The target is the Late embryogenesis abundant protein LEA-2 subgroup domain-containing protein from Triticum.

Target sequence: MWAPITATFLIYWLIYRPDRFHPRTDSAVLATFHITNDSLRYDLAVDLSFRNTQRVSILYLDVAASMYYNGTRLGPTDDALPSFRQGPKNTIVLHPAFNGVVTVDSGVVAELERERAAGTVHLRVTVSLTLMYKVLFIKDIFFYKYDCWLWFPPPSNSTPVLFYGDGTKCWRI

Starting binder sequence: GMEEIKEVLKEIKKEQRNELMIKALEEILKKEIISVEAYKKSKNRYFVAIFYKDGDDAYTTIIRISKKSYEKLKEAIDKEQ

Modelled complex:
Amino acid sequence: MWAPITATFLIYWLIYRPDRFHPRTDSAVLATFHITNDSLRYDLAVDLSFRNTQRVSILYLDVAASMYYNGTRLGPTDDALPSFRQGPKNTIVLHPAFNGVVTVDSGVVAELERERAAGTVHLRVTVSLTLMYKVLFIKDIFFYKYDCWLWFPPPSNSTPVLFYGDGTKCWRI
Amino acid sequence: GMEEIKEVLKEIKKEQRNELMIKALEEILKKEIISVEAYKKSKNRYFVAIFYKDGDDAYTTIIRISKKSYEKLKEAIDKEQ
């Protein structure tokens, strides 16, 4: 009687242990970020790393990333990332990229002017994950969201700027 | 062999518009590459997954690539087998 119950708890303990899994921003480049006539032009590339410190493989069923400035989503979600399997102790590196033009309101214009004057522009990339853990014959699916905060010196017209907080942990939300 | 696969990876590096990606591929080509896989997720979505080691740590990087590069890479991978 107790052996099946104990085995179930051990399997769920492995799944529900405090998860040290945190995506990290390994690097980022902001090539373009300026407003002309209420149109914000942006060009951001990010390297995100996902380390599996657990003893089981993680199957990434869906990975999506969205870029935000001052609460405003910039352009479409980057959902062109693949499904993949990550074994124990392996680090996966993904390369979401965002470029385009979006119409912004006066609040965003004012905030960007303030941040340019202050010398630091802050951006947020939200990462949505659909993960599957398979332990023997048990499959569990989990949905996680993380905020990855980025900060840059204000870019000039032709000079990309680098994120100087490489390795910064993303926060689960 | 692996040298042909690396030549295709060098071509893929030149296709990238992203300086961050170009630098990443340059560094990966210097590492011990364990395996390279080509994936097709949909009609317009092709990827390469590069499994490599850096010291004691294992890494996998996944990069979106063109259809032309996918076909070249797949051919090179199939020849190794």

All structures here are computed, as is every judgment that a swap strengthens, weakens or preserves binding; none is measured.

Binding-wise, the F51T/T61E variant is predicted to be improved. In binder strand 2, F51 only grazes target N90, and the smaller threonine makes no lasting contact. In strand 3, glutamate keeps the hydrogen bond from position 61 to target H95, and its longer side chain also lies against target V93. Elsewhere, binder D57 gains a salt bridge to target R51, the backbone of binder A58 bonds to target N90, and binder R64 meets target D79. The fit seems to tighten along strand 3, though neither swap can be credited alone. This variant becomes the running best.

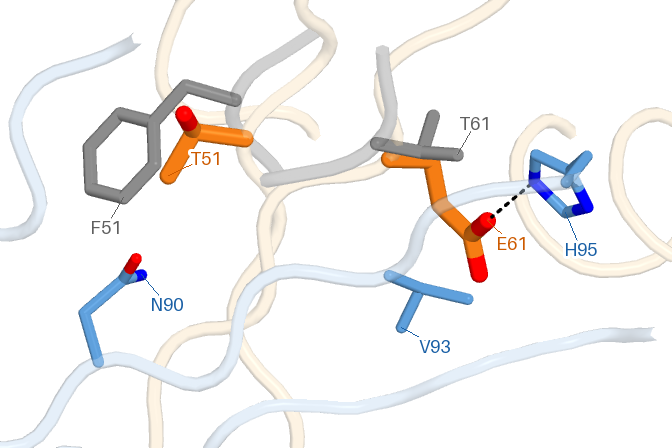
F51T/T61E near target N90, V93 and H95, with old side chains in gray, new ones in orange and target residues in blue. Only one of the repeated predictions is pictured each time, with dashes for its possible hydrogen bonds; the discussion ignores those that don't recur across predictions.

The binder with T51S is expected to match the running best. Serine keeps the hydroxyl of threonine but lacks its methyl group, and neither residue holds onto the target. The hydrogen bond from the backbone of binder A58 to target N90 disappears at no evident cost. T51 stays.

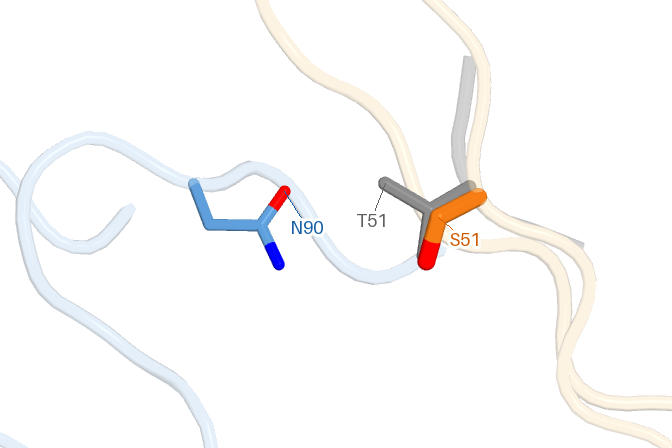
T51S near target N90.

In silico, I62E/R64H should sharply lower affinity for the target. Both positions lie in binder strand 3. I62 nestles among target P82, F84, I92 and L94 while its backbone pairs with target V93, and R64 forms a salt bridge with target D79. The variant cannot be placed reliably on the target, so its contacts are unknown. A charged glutamate in a hydrophobic patch is a likely cause, although the shorter, mostly neutral histidine is also a poorer partner for aspartate. Both swaps are discarded.

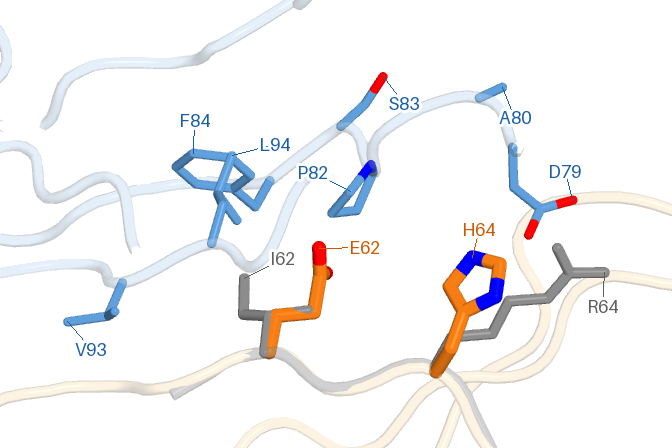
I62E/R64H laid onto the earlier design's pose, near target D79, P82, F84, V93 and L94.

Our model estimates that A58M/I63H does not change binding. In binder strand 3, M58 preserves the backbone pairing with target T91 but loses the backbone hydrogen bond to target N90. Where I63 only brushes target H95, histidine rests against it and forms a hydrogen bond. Binder R45 also picks up a salt bridge to target D79. The gains and the loss may offset one another, and neither swap is kept.

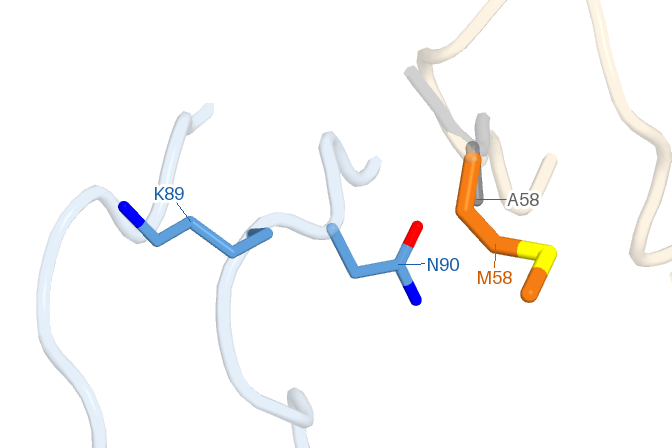
A58M near target K89 and N90.

Note on A58T: predicted binding goes up. Threonine retains the backbone hydrogen bonds that alanine makes to target N90 and T91, adds a side-chain hydrogen bond to N90, and extends the backbone pairing to target K89. Binder T60 slips away from target I92, but the balance is favorable. Threonine probably suits this site because its branched side chain favors a strand and carries a hydroxyl, which alanine and methionine both lack. A58T joins the running best.

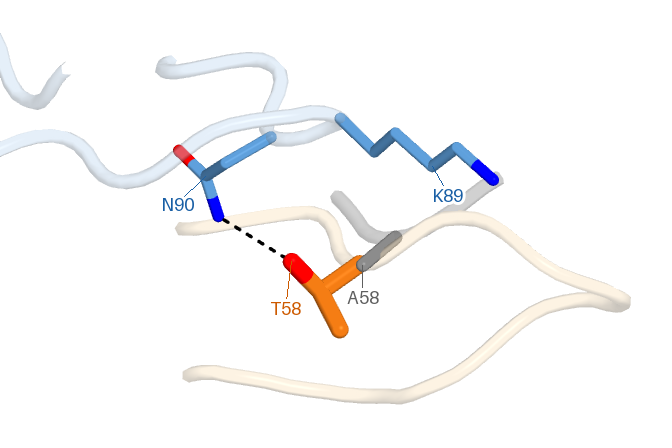
A58T near target K89 and N90.

For binding, the V8L/T51E variant is predicted to be impaired. Position 8, in binder helix 1, engages the target with neither valine nor leucine. E51 just reaches target N90, and binder R45 loses its contact with target A80. These small shifts do not clearly explain the decline. The larger leucine might disturb the binder's own packing, or the new charge might sit poorly beside the interface. The pair is dropped.

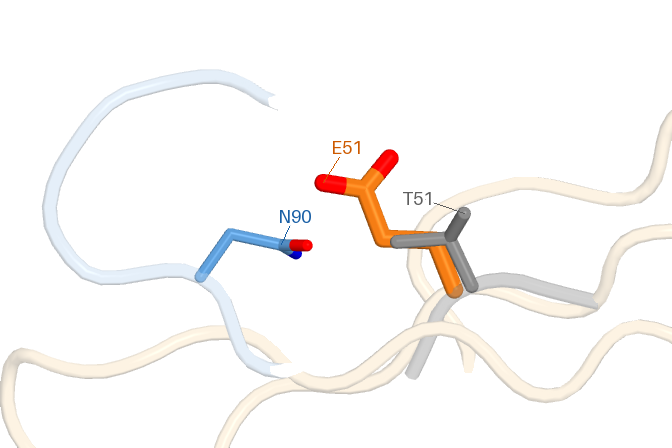
T51E near target N90.

The binder with E19P/E80A is expected to outbind the running best. Position 19 is in binder helix 2 and position 80 in helix 3, and neither has a persistent target contact before or after, so the contacts offer no explanation. Proline restricts the backbone, alanine favors helices, and together the swaps remove two negative charges; any of these effects could contribute. Both are carried forward.

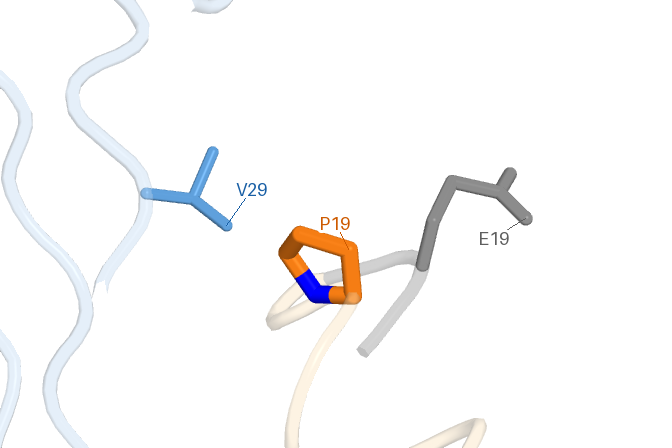
E19P near target V29.

In silico, M21Q/K53L should not alter affinity for the target. In binder helix 2, glutamine lies against target H95 as methionine does, suggesting that a polar side chain of similar length can supply this contact. Position 53, in strand 2, stays out of the interface as either lysine or leucine. The running best is retained.

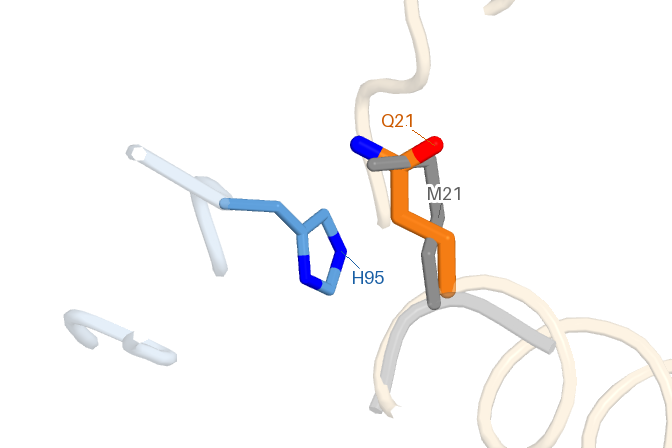
M21Q near target H95.

Our model estimates that E3D/E32K leaves binding much as it is. The first swap shortens an acidic side chain in binder helix 1, and the second reverses a charge in a loop. Neither position engages the target in either form, which fits the neutral result. Neither swap is adopted.

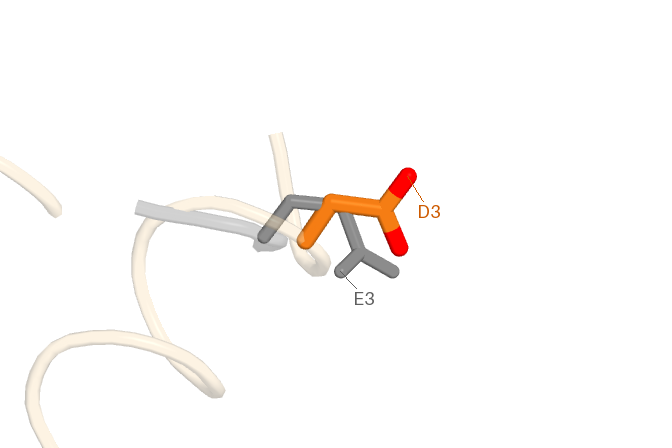
E3D, with no target residue close enough to be drawn.

Note on A49G: predicted binding goes down. This position in binder strand 2 has no lasting target contact as alanine or glycine, so any cause is presumably indirect. Glycine removes a methyl group and makes the backbone more flexible, which may loosen the sheet that presents strand 3 to the target. A49 stays.

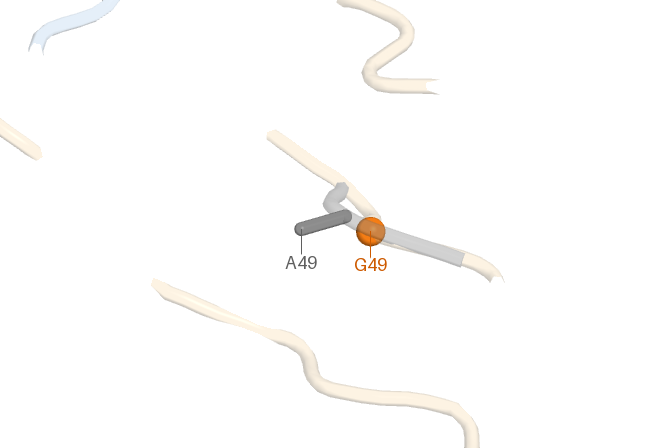
A49G, with no target residue close enough to be drawn.

In binding, the L20H/T60M variant is predicted to be severely impaired. From binder helix 2, L20 covers target S27, A28, V29, A45, V46 and D47, whereas the flatter, more polar histidine reaches only V29. In strand 3, M60 keeps the backbone pairing with target T91 and V93 and leans on target I92, but it cannot reproduce the threonine hydroxyl's bond to target N90. Nearby, binder T58 loses its hydrogen bonds to target K89 and N90 and merely rests against N90. Two parts of the interface suffer at once, so the blame cannot be divided. The variant is rejected.

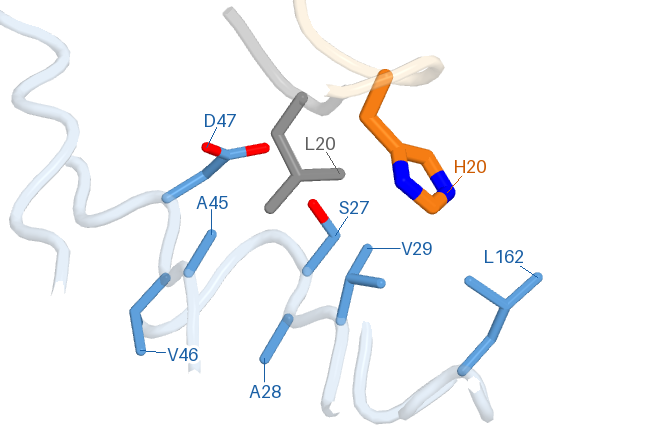
L20H near target S27, A28, V29, A45, V46 and D47.

The binder with F47W/I63V is expected to perform on a par with the running best. In binder strand 2, tryptophan covers target L81 and P82 just as phenylalanine does, so the larger ring seems to fit without adding much. V63 gives up the faint contact of isoleucine with target H95. Binder N18 gains a hydrogen bond to the backbone of target H95, while binder K41 loses one to the backbone of target L81. The swaps are not kept.

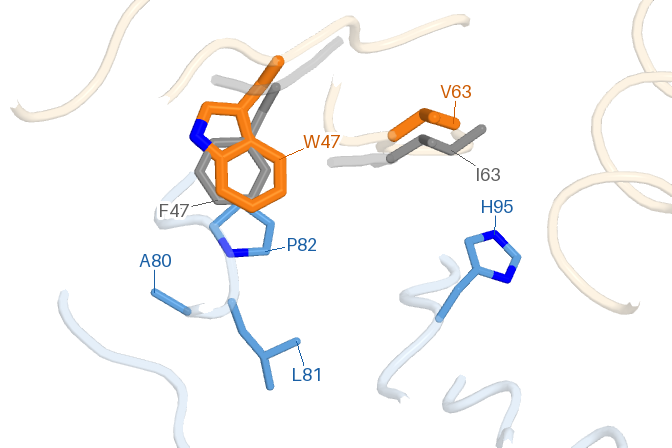
F47W/I63V near target A80, L81, P82 and H95.

In silico, M21Q alone should leave affinity for the target about the same. Glutamine again takes over the contact with target H95. With no second swap to mask an effect, this supports the inference that the contact does not depend on methionine's sulfur or hydrophobicity. M21 remains.

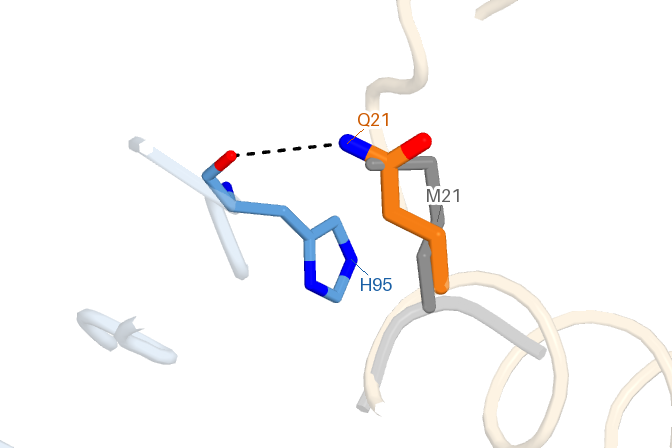
M21Q near target H95.

Our model estimates that R45K/R64I makes no appreciable difference to binding. In binder strand 2, position 45 keeps its positive charge and trades a glancing contact with target A80 for one with target D78. In the current running best, R64 no longer holds target D79, so isoleucine has no salt bridge to break and simply lies against that residue. Both arginines appear dispensable in this setting, but the running best stands.

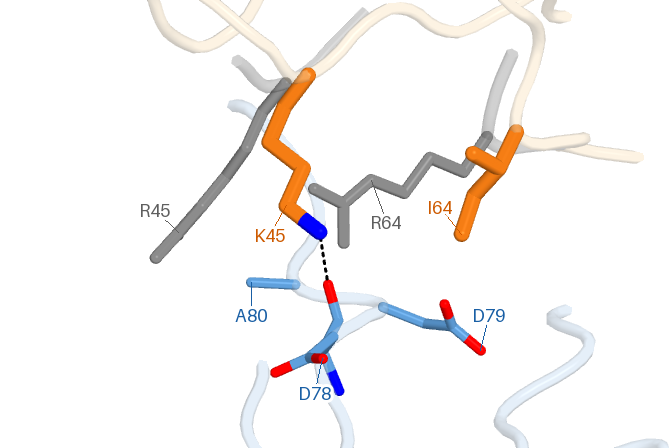
R45K/R64I near target D78, D79 and A80.

Note on Y39F/T60I: predicted binding falls. In binder strand 1, phenylalanine preserves the contact that tyrosine makes with target P82. Isoleucine is branched like threonine and maintains the backbone pairing with target T91 and V93, but it exchanges the hydrogen bond to target N90 for nonpolar contact with target I92. As with T60M, binder T58 loses its hydrogen bonds to target K89 and N90. This points toward the missing hydroxyl at position 60, although T60I is not tested alone. Neither swap is retained.

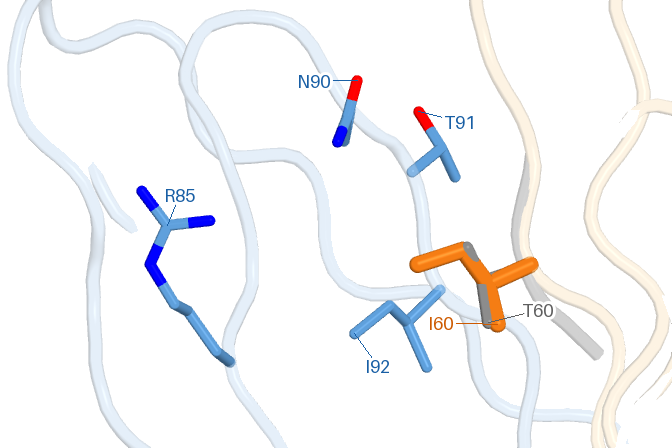
T60I near target N90, T91 and I92.

Binding-wise, the A24S/T60I variant is predicted to be weakened. In binder helix 2, serine only shifts a marginal contact from target H95 to target D47. I60 presses against target N90 and I92, yet the hydrogen bond from position 60 to N90 is again missing, as are those from binder T58 to target K89 and N90. The same losses with a different partner swap strengthen the inference that T60 supports this polar network. The pair is set aside.

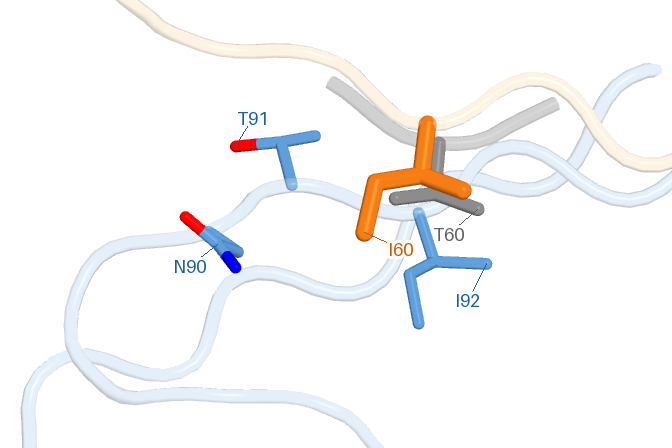
T60I near target N90, T91 and I92.

The binder with Y39K/R45I is expected to match the running best. In binder strand 1, lysine gives up the ring's contact with target P82 and instead donates a hydrogen bond to the backbone of target S83, perhaps an even trade. I45 skims target A80 as arginine does, suggesting that charge matters little here. The running best is unchanged.

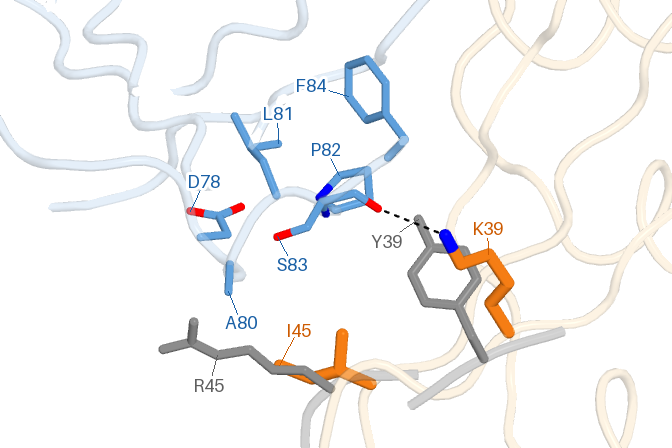
Y39K/R45I near target A80, P82 and S83.

In silico, M21T/I62V should not alter affinity for the target. Even the short threonine maintains the contact from binder position 21 to target H95. In strand 3, I62 touches target L81, F84, I92 and L94, while the smaller valine touches target P82 and L94; both pair with the backbone of target V93. Unlike glutamate, valine keeps the position hydrophobic, which may be why the reduced contact is tolerated. Neither swap is carried forward.

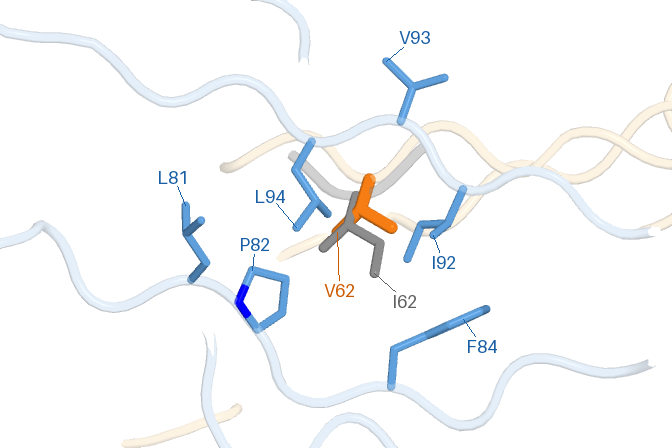
I62V near target L81, P82, F84, I92, V93 and L94.

The best design overall carries E19P/F51T/A58T/T61E/E80A. It is predicted to bind far better than the starting binder, and its modelled interface is a confident one.

Final binder sequence: GMEEIKEVLKEIKKEQRNPLMIKALEEILKKEIISVEAYKKSKNRYFVAITYKDGDDTYTEIIRISKKSYEKLKEAIDKAQ

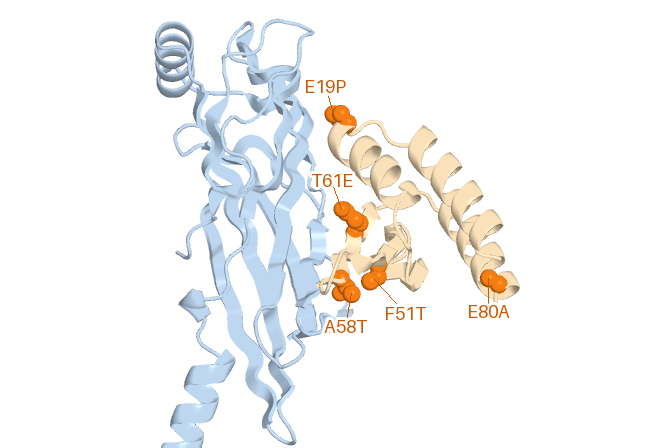
The whole final complex, with the target in pale blue, the binder in pale orange and side chains that differ from the start as orange spheres.

For this target, the predictions favor a binder strand that pairs backbone to backbone with target K89, T91 and V93. Along that strand, they favor threonine at binder positions 58 and 60, where small hydroxyl-bearing side chains bond to target N90, and a branched hydrophobic residue, isoleucine or valine, at 62 against the patch around target L94. Binder D57 pairs with target R51, Y59 rests on target T91, and E61 reaches target V93 and H95, though their separate contributions are untested.

Beside the strand, the favored design has leucine at binder position 20, spanning target S27 to V29 and A45 to D47, and an aromatic ring at 47 over target L81 and P82, with binder Y39 and K41 alongside. Binder positions 21, 39, 45 and 63 appear to accept varied side chains. The predictions argue against glycine at 49 and, on the evidence of paired swaps, against a charge at 62, histidine at 20, nonpolar replacements for T60, and the V8L/T51E combination.